# Reading a nanobody interface, one mutant at a time

The target, a bacterial carboxypeptidase regulatory-like domain-containing protein: MRNVVFAIAILILAACSPNTPTPANSGIEGQVFIGPMCPVVREGEECPDEPYQAALTVNSLTGERIVQVQTDEEGRFRIPLPPGEYILHPESPNRLPFAGDQTVTVVEGSFTQVTVNYDSGIR

The starting nanobody: QVQLVESGGGLVQAGGSLRLSCAASGFTISNNNMYWYRQAPGKEREWVAAINSGGSYKEYADSVKGRFTISRDNAKNTVYLQMNSLKPEDTAVYYCYVTRRKMYWGQGTQVTVSA

Co-folded model of the target and the binder:
């Protein structure tokens, strides 16, 4: 038994592919931080926020997942996306550390700059 | 430059109420977690309340839970602390706080609760 019908059907479906992917000239980019990093008991002491490696999920306004990325070790990310509105959802596997969702507008020809601030839970 | 300015402190009798305000400038609070701390005489500064950027998550120290409410008004770039059922042990300087790569504090506002 020869499965010649498989090859033909696959090729037909490939010929109906959507338009070429949008060039990576728009999207969301930025950096993730976590803080406070010390119990904050004194003014004037230096205890800056730290870059934080996190997973970020981009959802549609209706809640459908579009893409998930991992930041680099410095918390940096760059997510190519077509123009539109999106929900940037920082992943929080426990109650803390936590960062809330942000609604982000992407316009043609630019990357929208976003800072994500996790609450470490340190008090 | 980032600046936080607290107001609304004062002298109040036990059982009374005060509302503190923290006006922010040099940034928009809309994407920031915001915090209240306090420092009583001779004590270390202690955390009082937290609110996330969206306002959907609020947390309180056990000593103030049920009496204090943190809120935010992003249009006015302001965070509030509603303090009800005040006790003498709530006497302190109250500080607004944000972390944005660096730690930023307001100047503080004095709250004094008389017996």
């Amino acid at each position: 038994m020869r499965n010649v019908v498989f090859a033909i059907a696959i090729l037909i479906l490939a010929a109906c592919s959507p338009n070429t992917p949008t060039p990576a000239n728009s999207g969301i980019e930025g950096q993730v931080f976590i803080g406070p990093m010390c119990p904050v008991v004194r003014e004037g002491e230096e205890c800056p926020d730290e870059p934080y490696q996190a997973a970020l999920t981009v959802n549609s306004l209706t809640g459908e997942r579009i893409v998930q990325v991992q930041t680099d070790e410095e918390g940096r990310f760059r997510i190519p996306l077509p123009p539109g509105e999106y929900i940037l959802h920082p992943e929080s596997p426990n109650r803390l550390p936590f960062a809330g969702d942000q609604t982000v507008t992407v316009v043609e020809g630019s990357f929208t700059q976003v800072t994500v601030n996790y609450d470490s839970g340190i008090r | 430059q980032v600046q936080l300015v607290e107001s609304g402190g004062g002298l109040v009798q036990a059982g009374g109420s005060l509302r503190l305000s923290c006006a922010a400038s040099g940034f928009t609070i809309s994407n920031n977690n915001m915090y209240w701390y306090r420092q009583a005489p001779g004590k270390e500064r202690e955390w009082v309340a937290a609110i996330n950027s969206g306002g959907s998550y609020k947390e309180y120290a056990d000593s103030v839970k049920g009496r204090f409410t943190i809120s935010r008004d992003n249009a006015k770039n302001t965070v509030y602390l509603q303090m009800n059922s005040l006790k003498p042990e709530d006497t302190a300087v109250y500080y607004c706080y944000v972390t944005r790569r660096k730690m930023y504090w307001g100047q503080g506002t004095q709250v004094t609760v008389s017996a």

The site combines target strands, carrying F33, N117 and D119, with loops bearing V40, D49 and R123. The binder meets it with its CDR loops and several framework residues. Numbering is sequential along each chain, and residues belong to the binder unless marked as the target's.

Every structure and outcome here is predicted, and none rests on a binding measurement. Each mutant is made from and compared with the template, the best design so far, which changes only where stated.

## The CDR1 and CDR3 side

Problem: What would you expect N33H+R101Y to do to binding?

Solution: Probably weaken it. In the template, N33 hydrogen-bonds to the backbone of target N117, while R101 rests on target F33 and bonds to target D49 through its backbone. The mutant cannot be placed reliably, so neither substitution can be singled out.

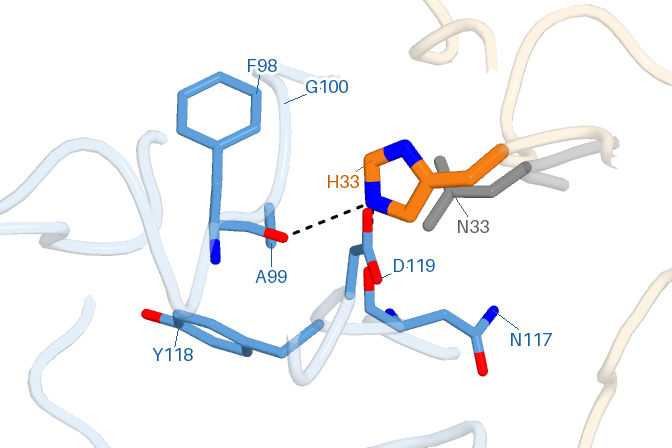
N33H near target N117 and D119, with the old side chain gray, the new one orange and target residues blue. Only one of the repeated predictions is pictured each time, with dashes for its possible hydrogen bonds; the text counts only contacts that most of the models share.

Problem: Would N33K+M103I strengthen the binder's grip?

Solution: No, the predicted grip is far weaker. M103 normally lies against target E46 and C47, but again no trustworthy pose emerges. Both mutants enlarge N33, hinting that its backbone partner suits a short amide.

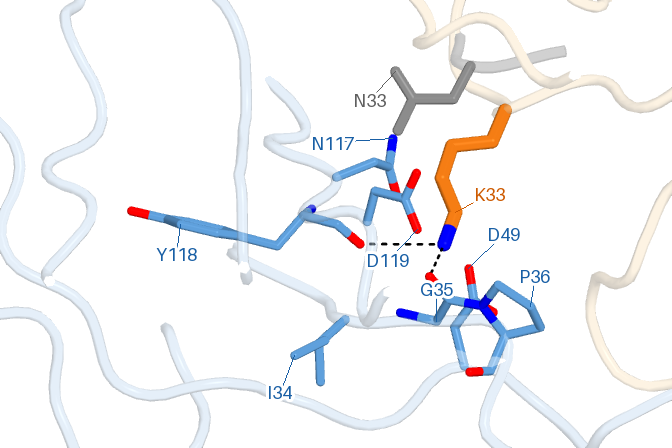
N33K near target N117, Y118 and D119.

Problem: Should Y97R+R101K bind worse than the template?

Solution: Yes, it is predicted to be worse. R97 lies against target P36, whereas tyrosine covered target V40. K101 only grazes target P48, and T99 loses its hydrogen bond to target D49, suggesting that CDR3 sits differently.

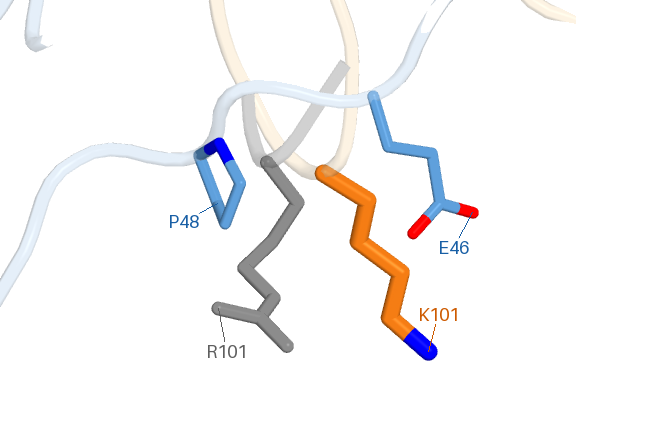
R101K near target E46 and P48, with the old binder laid onto the new pose.

Problem: How does N31T+R101W fare against the target?

Solution: It fares worse in the prediction. T31 moves into closer contact with target Q102, and W101 still meets target F33. However, the backbone bonds to target D49 disappear, as does N33's bond to target N117, and the added packing apparently cannot compensate.

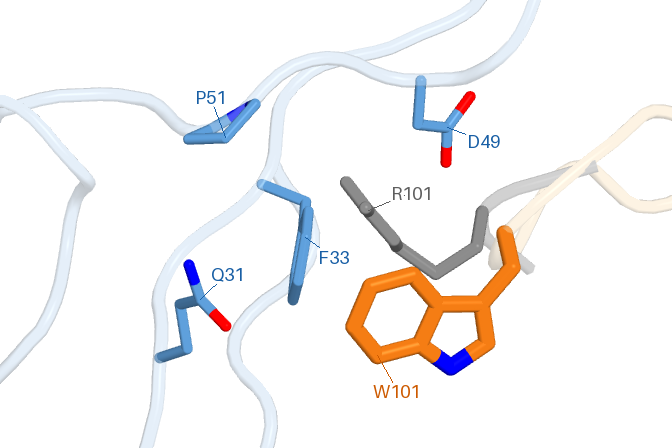
R101W near target F33, D49 and P51.

Problem: Would E59V+Y97Q be a step backward?

Solution: Yes, predicted binding worsens sharply, and the pose is uncertain. Valine cannot replace E59's salt bridge with target R123, and glutamine offers target V40 no aromatic face. Either loss could matter.

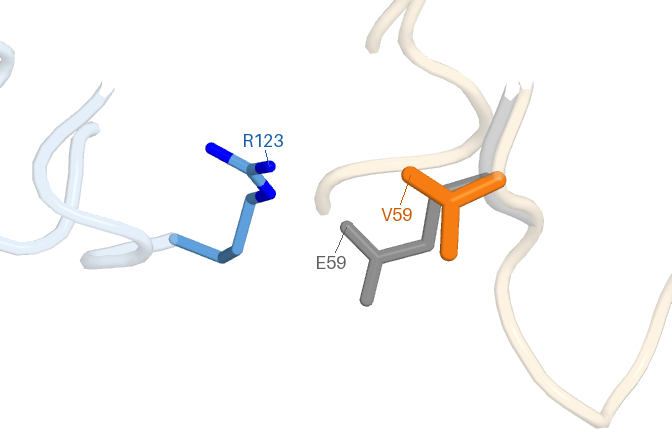
E59V near target R123, with the mutant laid onto the earlier design's pose.

## The central face and its neighboring loops

Problem: What, if anything, should N52L do to binding?

Solution: It should strengthen it greatly. Asparagine hardly reaches target F98, whereas leucine packs against that ring and target D119. Neighboring S53 also gains a hydrogen bond to the backbone of target G100. Covering the aromatic ring with a nonpolar side chain plausibly explains the gain. This mutant becomes the template.

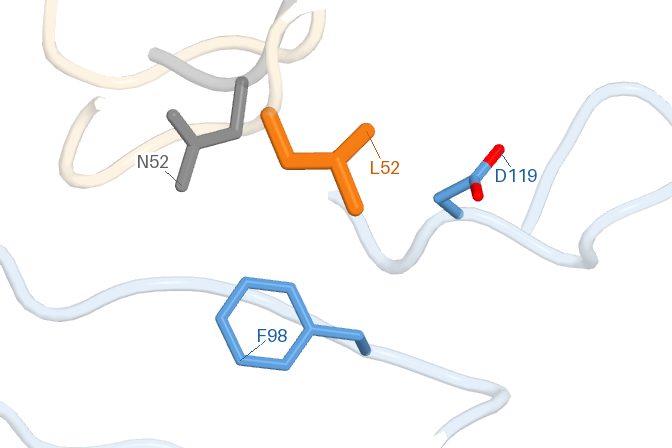
N52L beside target F98 and D119.

Problem: Would T99S tighten the grip?

Solution: No, it is predicted to loosen it. Serine keeps the hydrogen bond to target D49 but loses the packing against target G35, P36 and D49. Threonine's methyl group evidently fills useful space.

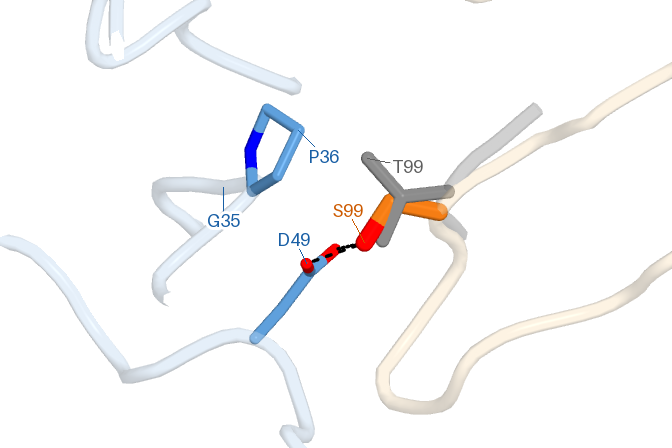
T99S beside target G35, P36 and D49.

Problem: Should S30E+Y57L bind worse than the template?

Solution: No, it should bind better. Position 30 makes no lasting contact before or after. Position 57 trades tyrosine's hydrogen bond and packing with target R95 for leucine's contact with target F98. That makes Y57L the likelier contributor, though it is not tested alone. Both substitutions enter the template.

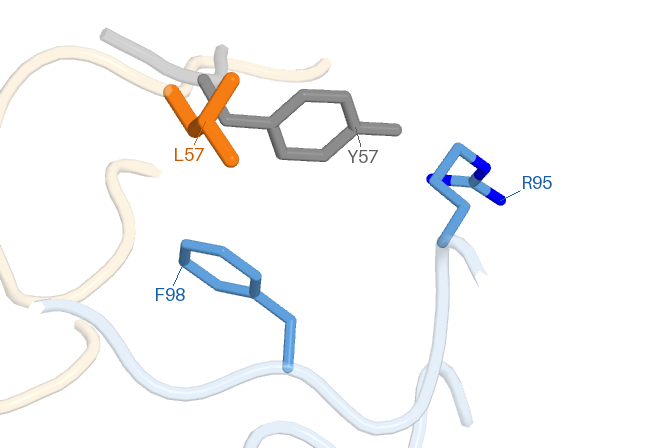
Y57L near target R95 and F98.

Problem: How does Y35E+R100F compare with the template?

Solution: Its predicted binding is worse. Y35 hydrogen-bonds to target D119. Glutamate gains a salt bridge with target R123 but brings negative charge close to that aspartate, a likely cost. Position 100 only brushes target D49 in either form.

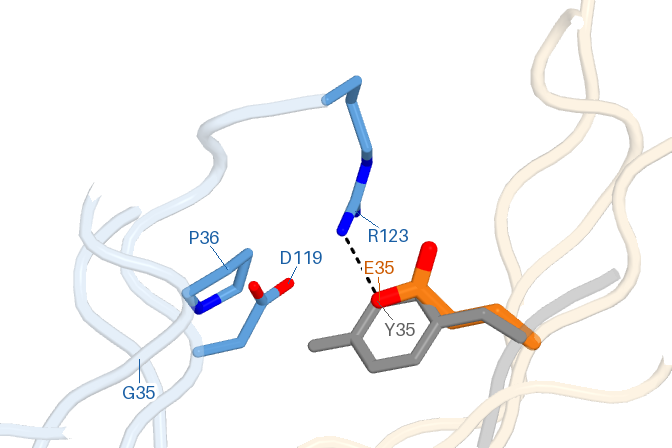
Y35E near target D119 and R123.

Problem: Would Y35V+E59P set the binder back?

Solution: Yes, by a wide predicted margin. V35 makes no lasting contact, so the bond to target D119 goes. Proline gives up E59's salt bridges with target R95 and R123. Removing E59's charge from near target D119 apparently does not offset these losses.

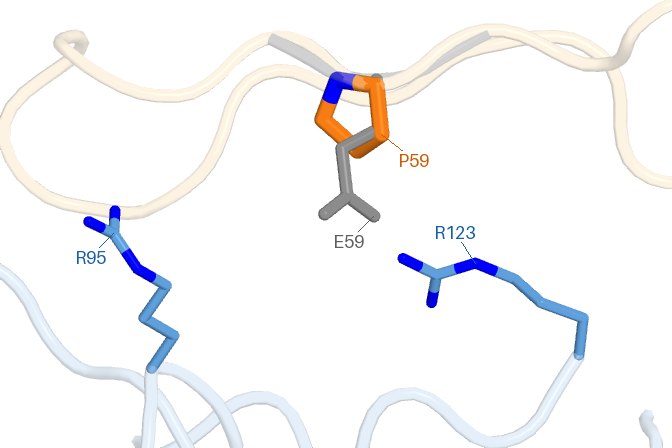
E59P near target R95 and R123.

Problem: What effect would you expect from N31I+G54N?

Solution: Probably much weaker binding. I31 still touches target Q102 but cannot keep asparagine's hydrogen bond to it. New bonds link I31's backbone to target N117 and N54 to the backbone of target D101, so the contacts alone do not explain so large a drop.

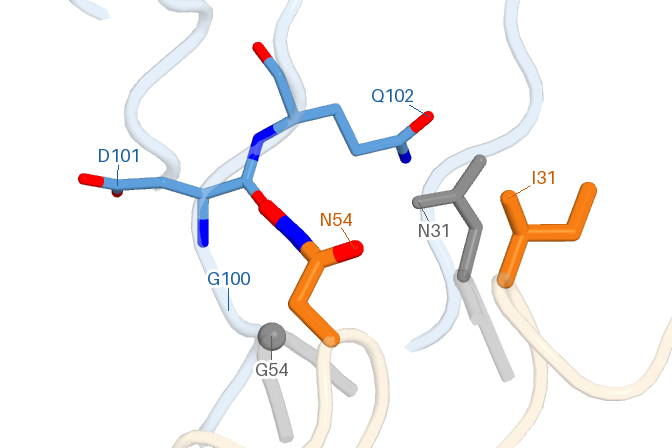
N31I+G54N near target G100, D101 and Q102.

Problem: Would L52R+K102T strengthen the hold?

Solution: No, the modelled hold weakens. R52 keeps contact with target F98 and forms a salt bridge with target D119, but it approaches the positive target R95 and R123, and E59 loses its bridge to target R95. Repulsion may outweigh the new pairing. Position 102 stays marginal.

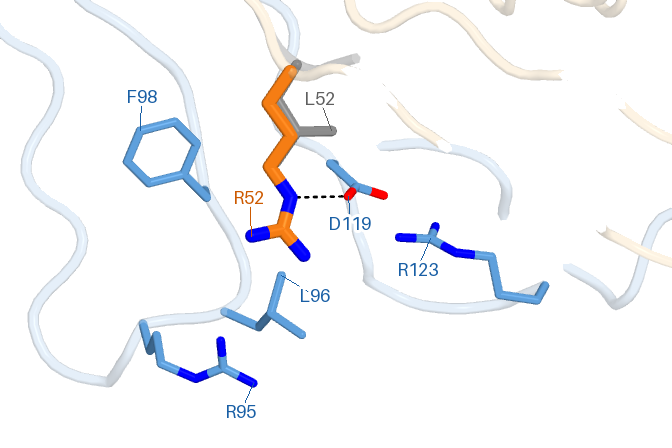
L52R among target R95, F98, D119 and R123.

Problem: Should Y35W+L57G bind worse than the template?

Solution: Yes, far worse in the prediction. Tryptophan packs against target P36, D119 and R123 but loses tyrosine's hydrogen bond, while glycine abandons target F98. Added bulk at one position seemingly cannot repay these losses.

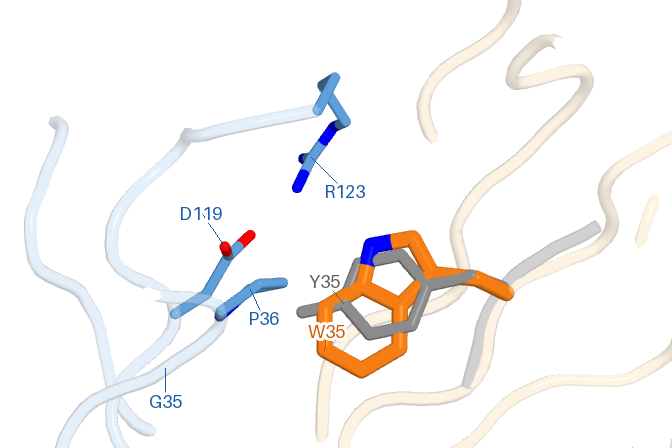
Y35W beside target P36, D119 and R123.

## Loops around target D49, Q102 and N117

Problem: How does R101P+K102V fare?

Solution: It is predicted to fare better. Neither new residue keeps steady contact, and R101's bonds to target D49 vanish. Instead, R100 settles against target F33 and D49, and S53 bonds to the backbone of target N117. Proline may shape CDR3 so that R100 takes over, which tyrosine, lysine and tryptophan might not do, but its effect cannot be separated from valine's. Both join the template.

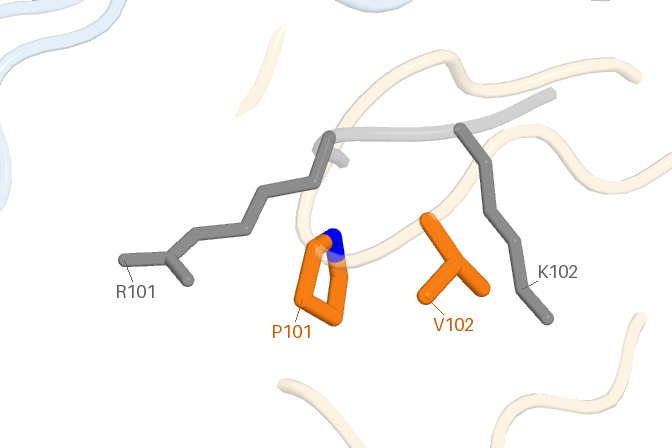
R101P+K102V, with the old binder laid onto the new pose and no target residue close enough to draw.

Problem: Would L57I+T99Y be a step backward?

Solution: Yes, a large one in the prediction. I57 still meets target F98. Y99 reaches target F33, P48 and D49 but loses threonine's hydrogen bond to D49, while N31 and N32 lose bonds to target Q102 and N117. The larger ring may displace the binder.

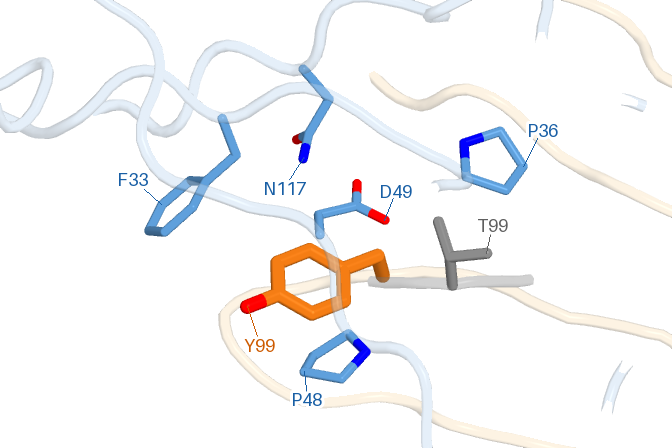
T99Y near target F33, P48 and D49.

Problem: What would you expect S53I to do?

Solution: Probably weaken binding greatly. S53 hydrogen-bonds to the backbone of target G100 and N117. Isoleucine replaces those bonds with packing against target Q102 and N117, and N31 loses its hold on target Q102. This polar spot appears to need a small hydrogen-bonding residue.

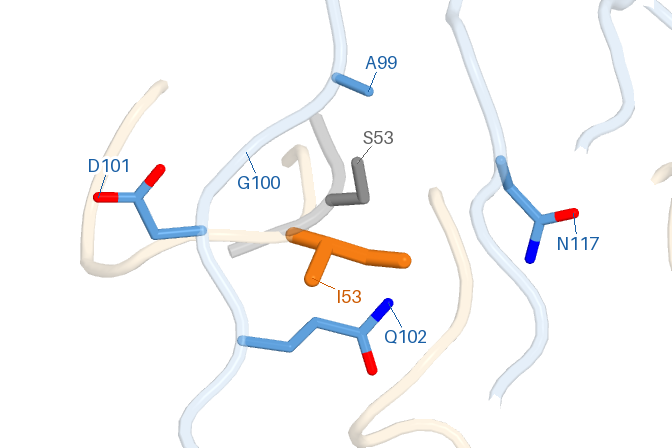
S53I near target G100, Q102 and N117.

Problem: Would G54L improve the grip?

Solution: No, the predicted grip is much weaker. Glycine just skims target G100 and D101. Leucine presses against target Q102, while N31 loses that partner and N33 stops packing against target D119. Together with the G54N mutant, this suggests that a side chain here disturbs the fit.

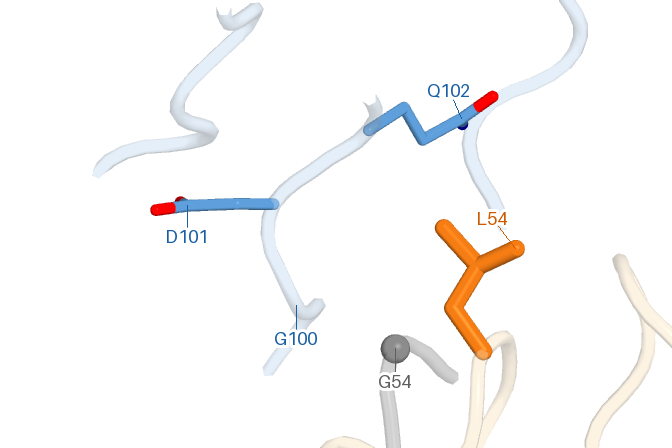
G54L near target G100, D101 and Q102.

## The whole interface

The best design carries S30E+N52L+Y57L+R101P+K102V and is predicted to bind far better than the start, with a confidently modelled interface.

Its sequence: QVQLVESGGGLVQAGGSLRLSCAASGFTIENNNMYWYRQAPGKEREWVAAILSGGSLKEYADSVKGRFTISRDNAKNTVYLQMNSLKPEDTAVYYCYVTRPVMYWGQGTQVTVSA

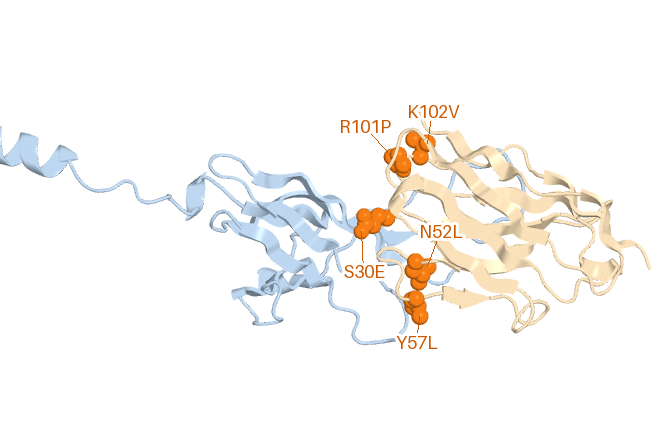
The final complex, with the target pale blue, the binder pale orange and side chains that differ from the start as orange spheres.

The predictions favor nonpolar cover for target F98 from L52 and L57, with the clearest evidence at position 52. Beside this patch, they favor compact polar residues: N31, N32, N33 and S53 bond to target G100, Q102 and N117, while G54 leaves room.

Around the charged target residues, the favored arrangement has Y35 bonding to target D119 and E59 pairing with target R95 and R123, although both are tested only in paired substitutions. In CDR3, T99 supplies a hydroxyl for target D49 and packing for target P36, and R100 covers target F33, perhaps positioned by P101 and V102. The aromatic Y37, Y97 and W105 surround target V40.

The predictions discourage bulk at positions 53 and 54 and either shrinking or enlarging T99. Less firmly, they discourage enlarging N33 or adding a charge that lands near a like charge, even when it also makes a salt bridge.